Engineer: The nanobody covers a surface made of strands and their adjoining loops, part polar and part hydrophobic, on a PilZ domain-containing protein from Pseudomonadota.

The target sequence is: MKDTHRIEPREQVTLSLQLIGGGSGVIRDISASGLYFETDSEQQVGSLIDFEIELDTPGGPMKFKAQGQIVRIEPQGGRAGVGVKLLASRLVPVE

The starting binder is: DVQLQASGGGSVQAGGSLRLSCVASQNIDGFLIMGWYRQVPGSQRERVALINKDNTGYAGSVEGRFTISRDNAKNSIYLQMNNLKPEDSAVYYCRALGSYDYWGQGTQVTVSS

A model of the two together, with the target as the first chain:
Amino acid sequence: MKDTHRIEPREQVTLSLQLIGGGSGVIRDISASGLYFETDSEQQVGSLIDFEIELDTPGGPMKFKAQGQIVRIEPQGGRAGVGVKLLASRLVPVE
Amino acid sequence: DVQLQASGGGSVQAGGSLRLSCVASQNIDGFLIMGWYRQVPGSQRERVALINKDNTGYAGSVEGRFTISRDNAKNSIYLQMNNLKPEDSAVYYCRALGSYDYWGQGTQVTVSS
């Protein structure tokens, strides 16, 4: 464990996504081109998914609304790990 | 680790323009979102403009006057600030968000009447 006087230049962020057709997941990795999330919901490689991520940011929450294609699924201890290629997205404020 | 260097601030009269730059120490394709925030002393940082791959979002107070853009080849984002008002005076901070949350040191913008 790092000592209490060390300043961390970054903090790891835990994000969740909500699938438009129902279900949710915890995002483990995310970039401009893709993401990897864990979920209990059944998913299929090749499927298009629509989803939202709520971003808790200074100045109020934002939603990242996106469509992606599932490109990979792997077991994660009774859950599914799902790799997604981002196809389209937009940022909107939460009202 | 990742470093964000903001520059381009300065003093300008109301109605003027400035362009802010933020250079990341690594490829910005690794971030979901980058953006600009601003802070006046005694207040919380407020969101000014966000950008991901090809999408942008703006605070209502700056929409139509500010334009955010990115240049992946230079690992940079920019904020073009037109028709500046005294209420735009603040320290402007660059942010990059993905699996980690990174903040730059900030650059001062001062707009006089």

How should I read the comparisons?

Analyst: All structures and changes in binding here come from computation, not experiment. Each design is made from the current lead and compared with it. Residues are numbered sequentially along each chain, not by an antibody scheme.

Engineer: What happens with D29Y+F31Y+N55I, in CDR1 and CDR2?

Analyst: Predicted affinity falls sharply, with no reliable binding pose. In the starting binder, Asp29 and Phe31 form backbone hydrogen bonds with target Ala32, while Asn55 bonds to the backbone of target Ser89. Isoleucine's side chain cannot hydrogen-bond, and the tyrosines may disturb CDR1, but their effects cannot be separated.

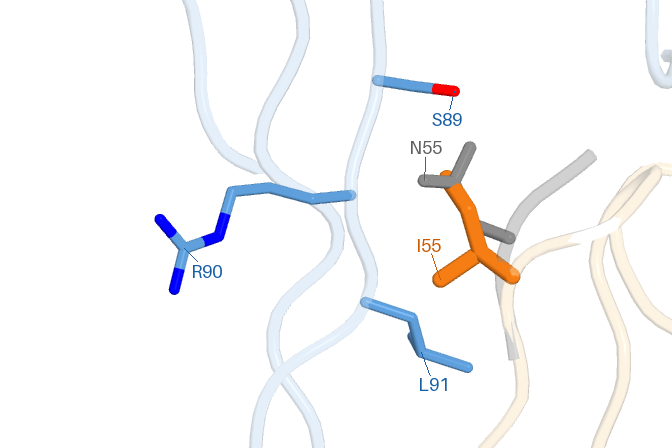
N55I beside target Ser89, Arg90 and Leu91, with the old side chain gray, the new one orange and target residues blue. Each close-up shows one of several predicted models, with close polar atoms joined by dashes; the text counts only contacts that most of the models share.

Engineer: What about D29T+L32N+Y100H, in CDR1 and CDR3?

Analyst: The modelled interface deteriorates badly, leaving the binder's placement uncertain. Its Leu32 normally rests on target Ile30 and Phe64, and its Tyr100 lies along target Arg10, Glu11 and Gln12. A polar asparagine on that hydrophobic patch is a plausible cause, though the other replacements may contribute.

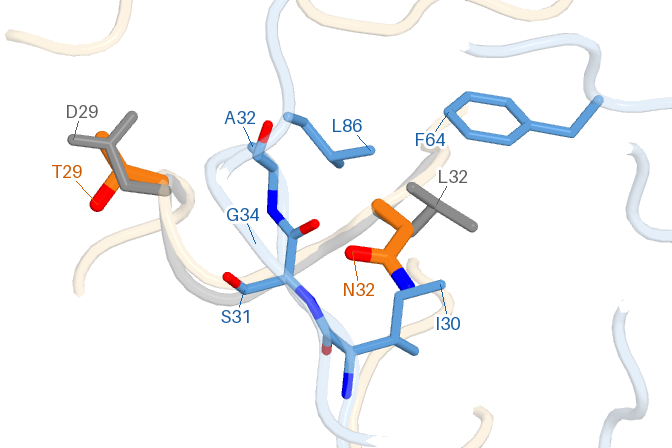
L32N and D29T, overlaid on the lead's pose, near target Ile30, Ala32 and Phe64.

Engineer: And Y100D alone?

Analyst: It is predicted to be strongly deleterious, and no convincing complex emerges. Aspartate removes the ring lying along the target strand and adds a negative charge near target Glu11 and the binder's own Asp101. Repulsion could be responsible, despite the nearby target Arg10.

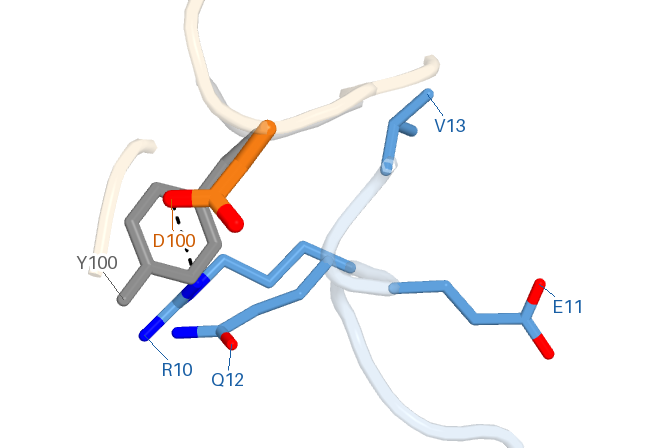
Y100D beside target Arg10, Glu11 and Gln12.

Engineer: How does the neighboring S99F fare?

Analyst: Predicted affinity drops steeply, without a dependable pose. Binder Ser99 pairs its backbone with target Val13 and also hydrogen-bonds to target Asp29 and the Ile30 backbone. Phenylalanine has no hydroxyl and is probably too bulky for this space between strands.

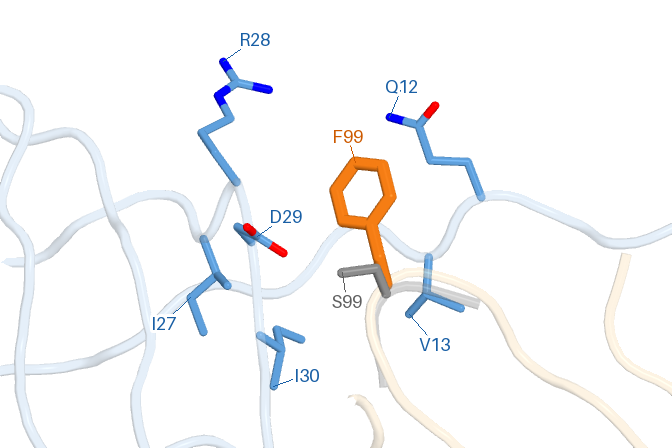
S99F among target Val13, Asp29 and Ile30.

Engineer: What does N52H do in CDR2?

Analyst: Predicted affinity rises, and this becomes the current lead. Histidine keeps the asparagine's hydrogen bond to target Ser89, adds one to the Ala32 backbone, and packs against target Ala32 and Phe64. A polar ring seems to suit this mixed site. Elsewhere, binder Asp1 loses its packing on target Arg10, and binder Arg47 its bond to the target Pro58 backbone.

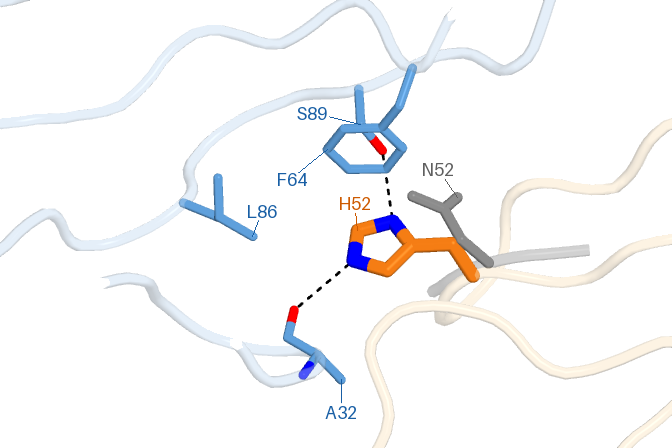
N52H with target Ala32, Phe64 and Ser89.

Engineer: What comes of G30D+L50Y+H52F, in CDR1 and CDR2?

Analyst: The modelled interface deteriorates. Binder Phe52 still packs but loses the histidine's hydrogen bonds, and binder Asn55 lets go of target Ser89. Those losses may outweigh the new bonds from binder Tyr50 and Lys53 to the backbones of target Leu91 and Ala32, respectively. Binder position 30 stays peripheral.

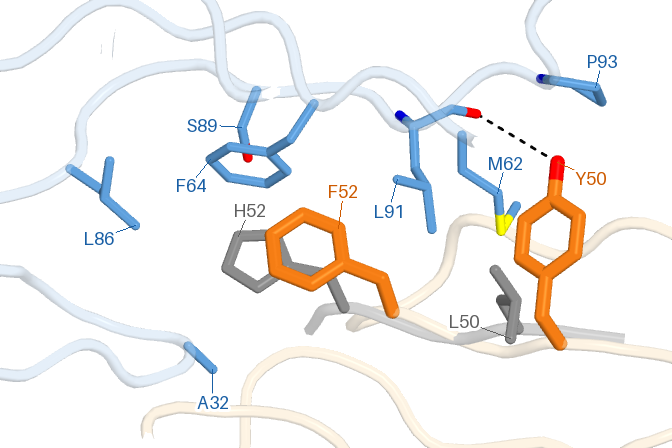
H52F and L50Y near target Ala32, Met62, Phe64, Ser89 and Leu91.

Engineer: And I51V, also in CDR2?

Analyst: It is predicted to be neutral, so the lead stands. Both side chains only graze target Leu91, which is probably why losing a carbon matters little.

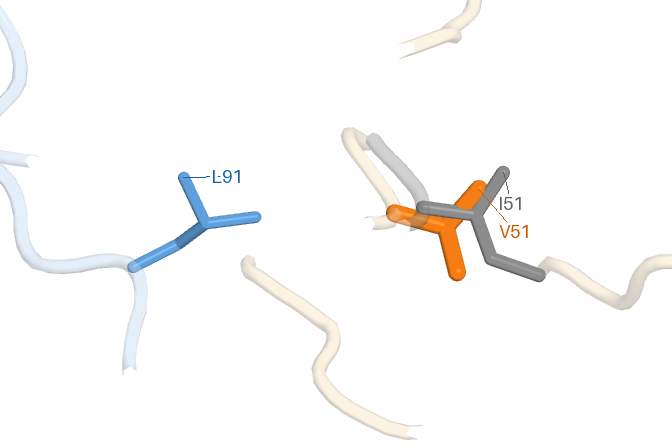
I51V near target Leu91.

Engineer: What about L97W in CDR3?

Analyst: Predicted affinity falls. The binder's leucine touches target Val13 and Leu55, whereas tryptophan keeps only Leu55. Binder Asp101 also loses its backbone bond to target Glu11, and binder Tyr102 leaves target Arg10, suggesting that the large ring displaces CDR3.

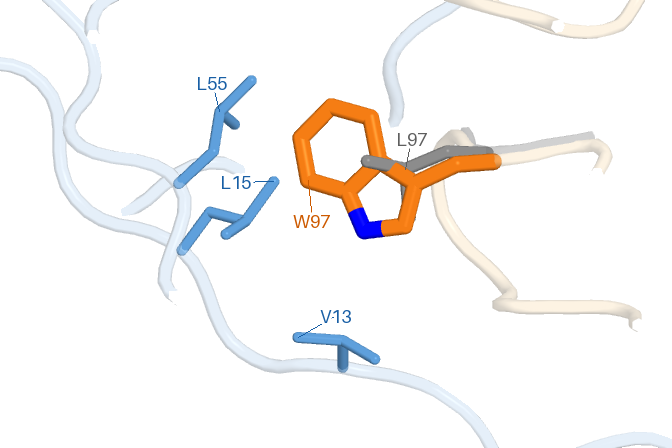
L97W with target Val13, Leu15 and Leu55.

Engineer: How does L32S in CDR1 turn out?

Analyst: It is predicted to be severely deleterious, with no trustworthy docking. In the lead, binder Leu32 covers target Ile30, Ser31 and Phe64. Serine is small and polar, and as a lone replacement it supports the idea that this patch needs hydrophobic bulk.

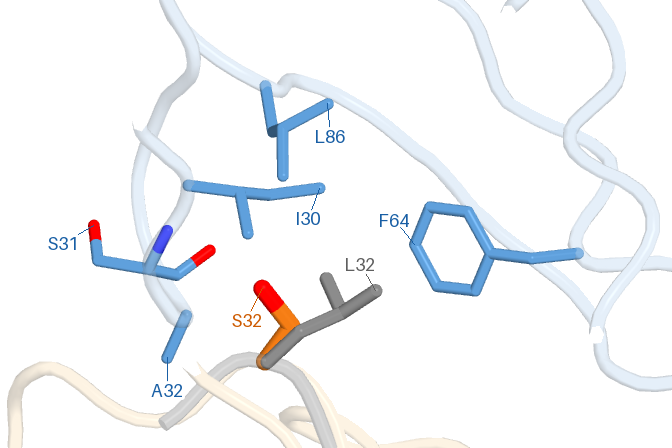
L32S, overlaid on the lead's pose, near target Ile30, Ser31 and Phe64.

Engineer: And F31H+I33T, on either side of it?

Analyst: The modelled interface deteriorates greatly, and the binder finds no clear position. Its Phe31 bonds through the backbone to target Ala32, and its Ile33 packs on target Leu91. Both replacements add polarity, which could weaken packing or reshape the loop; either might be responsible.

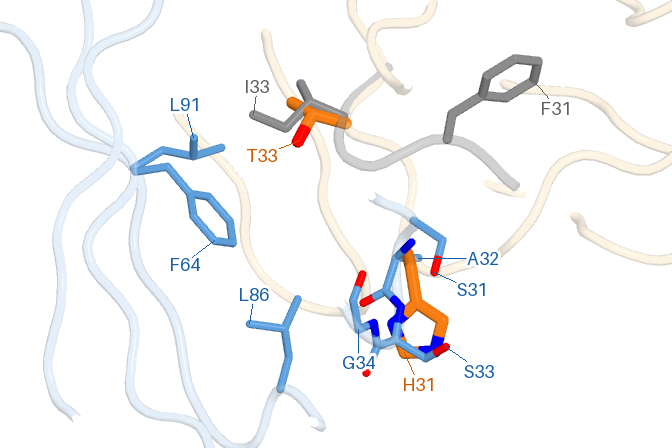
I33T and F31H, overlaid on the lead's pose, near target Ala32, Phe64 and Leu91.

Engineer: What happens with N55V+G98S+Y100S, in CDR2 and CDR3?

Analyst: Predicted affinity falls. Binder Val55 trades hydrogen bonds to target Ser89 for packing on Arg90. Binder Ser100 keeps contact with target Arg10 but loses Gln12, while binder Ser98 remains marginal. The binder's His52 and Ser99 also lose bonds to target Ala32 and Asp29, respectively, although its Lys53 gains one to Ala32. No single replacement can be blamed.

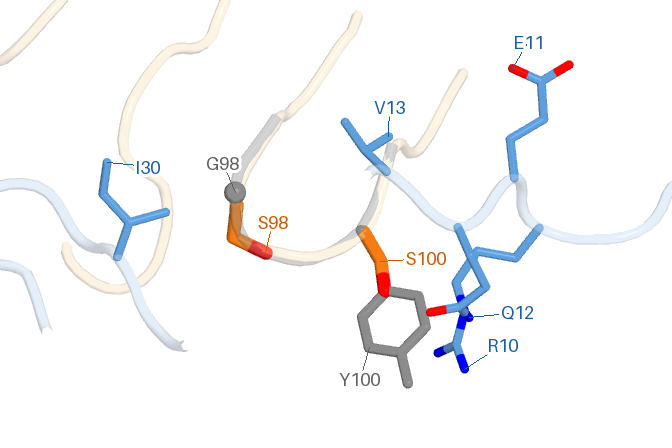
Y100S and G98S near target Arg10, Gln12, Val13 and Ile30.

Engineer: What about S99T+D101S in CDR3?

Analyst: The pair is predicted to be beneficial and gives the new lead. Binder Ser101 preserves the backbone bond to target Glu11 while removing a negative charge beside it. Binder Thr99 retains a hydroxyl and the bonds to target Asp29 and Ile30, though not the one to Val13. Reduced repulsion is a plausible explanation, but neither replacement is isolated.

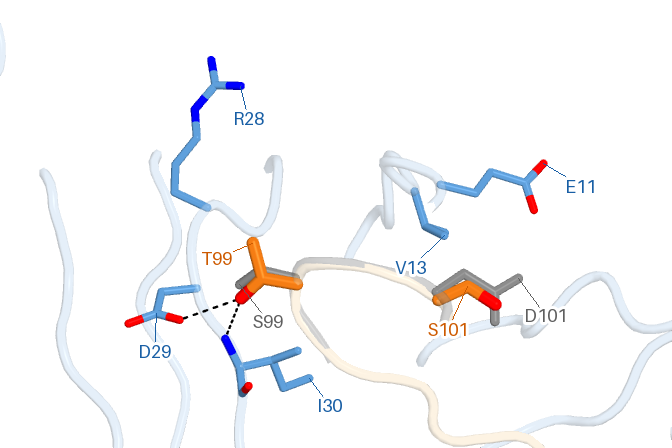
S99T and D101S with target Glu11, Val13, Asp29 and Ile30.

Engineer: And G98V+S101N in the same loop?

Analyst: Predicted affinity plunges, and the pose becomes unreliable. Binder Gly98 only brushes target Leu15 and Ile30, and binder Ser101 pairs with target Glu11. A branched valine might crowd or strain the loop, but asparagine could share responsibility.

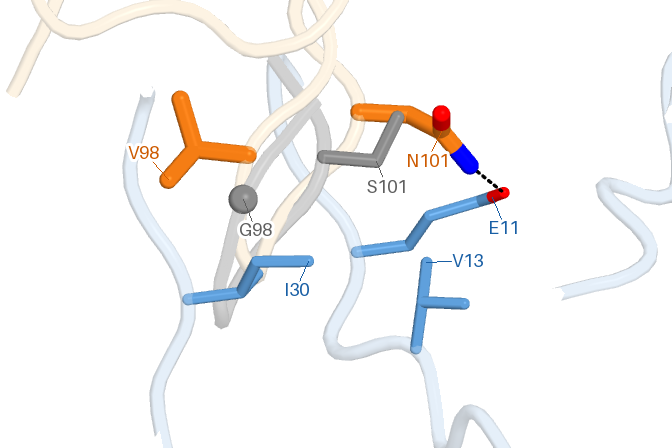
S101N and G98V near target Glu11, Val13 and Ile30.

Engineer: What does G98S do by itself?

Analyst: Predicted affinity holds about level, and the lead is unchanged. Like glycine, serine hardly reaches target Leu15 and Ile30. Binder Thr99 gives up its hydrogen bonds to target Asp29 and Ile30 and packs on Asp29 instead, apparently at little net cost.

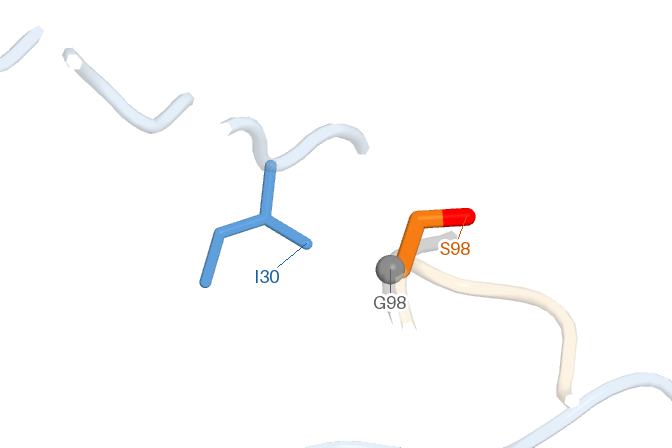
G98S near target Ile30.

Engineer: And Y100S by itself?

Analyst: The modelled interface is about as good as before, so the lead stays. The tyrosine's packing along target Arg10 to Gln12 fades, and binder Thr99 loses its bond to target Ile30. Binder Trp103 gains a backbone bond to target Pro9, perhaps compensating. The ring is dispensable here, which hints that aspartate's charge contributes to the Y100D result.

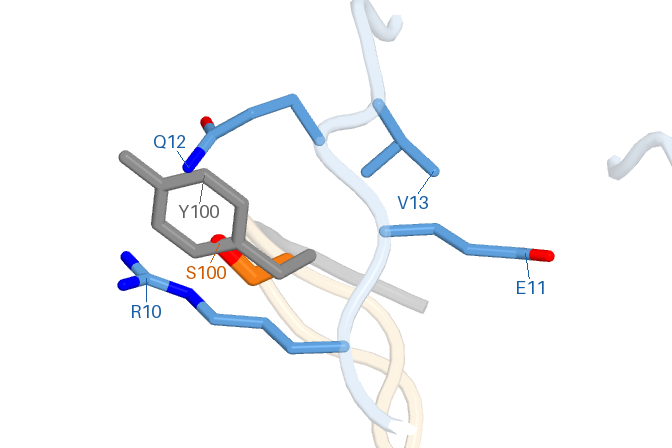
Y100S beside target Arg10, Glu11, Gln12 and Val13.

Engineer: How does G57Y+G98S+Y100S fare, in CDR2 and CDR3?

Analyst: Predicted affinity rises greatly, making this the current lead. Binder Gly57 barely reaches target Leu91, but tyrosine extends onto target Met62 and Pro93, nonpolar surfaces well suited to a ring. Binder Ser100 hydrogen-bonds to target Gln12, and Ser98 stays marginal. The Thr99 and Trp103 shifts seen with the separate serines recur. Since each serine alone is predicted to be neutral, Tyr57 is the likeliest contributor, though cooperation remains possible.

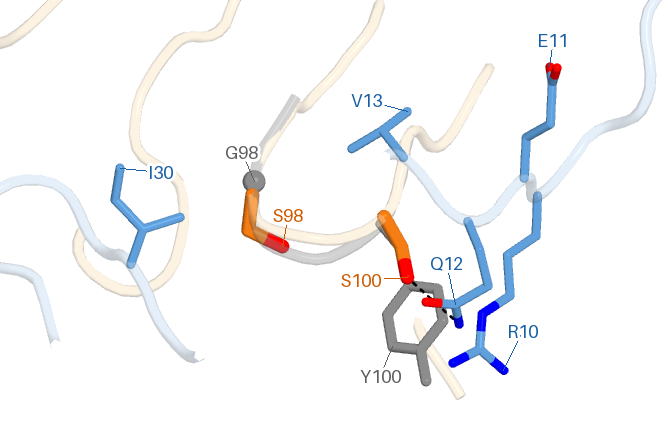
Y100S and G98S with target Arg10, Glu11, Gln12, Val13 and Ile30.

Engineer: What about R95L+L97S+S98R in CDR3?

Analyst: The combination is predicted to be deleterious. Binder Ser97 loses the leucine's packing on target Val13 and Leu55, Leu95 makes no lasting contact, and Arg98 adds none of substance. Binder Thr99 also loses contact with target Val13 and Asp29. Uncovering the hydrophobic patch may explain part of this, even though binder Leu32 now reaches target Leu55.

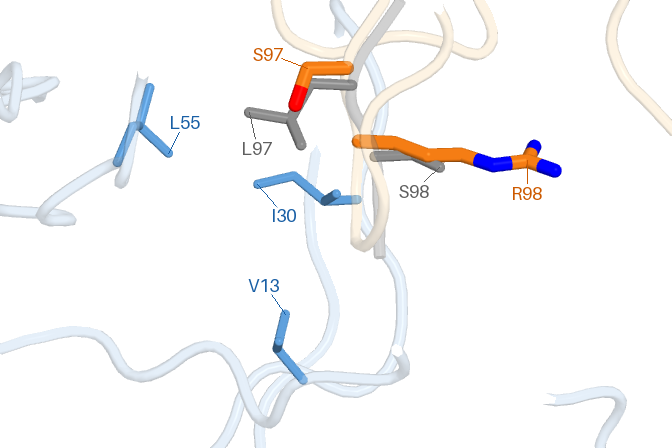
S98R and L97S near target Val13, Ile30 and Leu55.

Engineer: And H52T+S100L, in CDR2 and CDR3?

Analyst: The modelled interface deteriorates. Binder Thr52 still touches target Phe64 but loses the histidine's bonds to Ala32 and Ser89. Binder Leu100 swaps a hydrogen bond to target Gln12 for packing. New bonds from binder Asp54 to target Ser89 apparently do not make up the difference, and either replacement could matter.

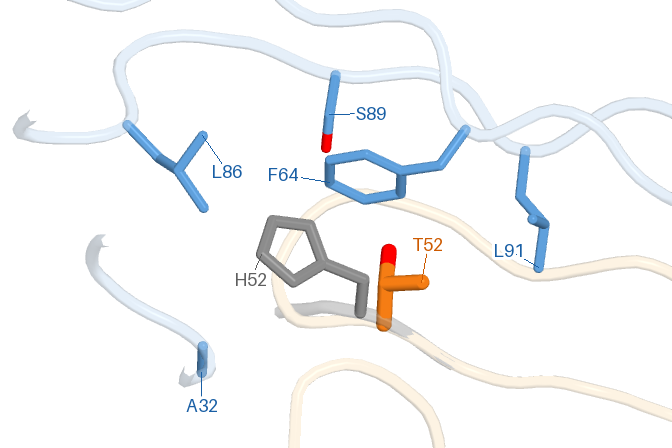
H52T with target Ala32, Phe64 and Ser89.

Engineer: Which design is best overall?

Analyst: The one carrying N52H+G57Y+G98S+S99T+Y100S+D101S. Its predicted affinity is far above the starting binder's, and its interface is modelled with confidence.

Its sequence is: DVQLQASGGGSVQAGGSLRLSCVASQNIDGFLIMGWYRQVPGSQRERVALIHKDNTYYAGSVEGRFTISRDNAKNSIYLQMNNLKPEDSAVYYCRALSTSSYWGQGTQVTVSS

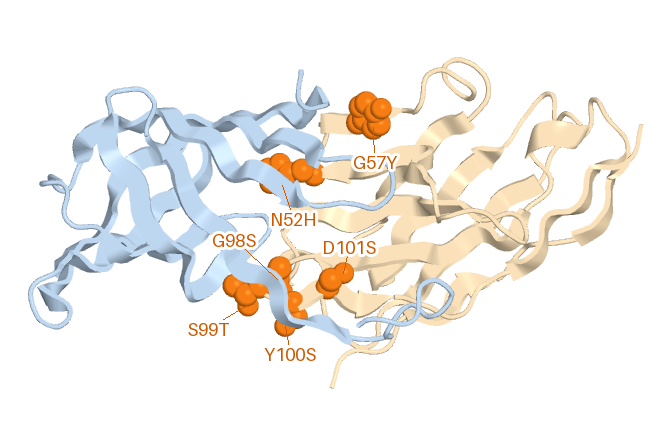
The whole final complex, with the target pale blue, the binder pale orange and side chains that differ from the start as orange spheres.

Engineer: What does this target want from a binder?

Analyst: The predictions favor hydrophobic cover bordered by hydrogen bonds. Binder Leu32 covers target Ile30 and Phe64, binder Ile33 meets target Leu55, Phe64 and Leu91, and binder Leu97 fits target Val13 and Leu55. In CDR2, they favor the polar ring of His52 between target Ala32, Phe64 and Ser89, with binder Asn55 also bonding to Ser89, and probably an aromatic at binder position 57 over target Met62 and Pro93.

CDR3 pairs its backbone with target Pro9, Glu11 and Val13, and the favored design has small, uncharged hydroxyl residues at binder positions 98 to 101. Framework contacts, including binder Arg47 with the target loop from Thr57 to Gly60, persist but are not probed by replacement.

The predictions disfavor a small polar residue at binder position 32, large rings at 97 or 99, and aspartate at 100. Less certainly, they argue against negative charge at 101, beside target Glu11, and against giving up the hydrogen bonds at binder positions 52 and 55.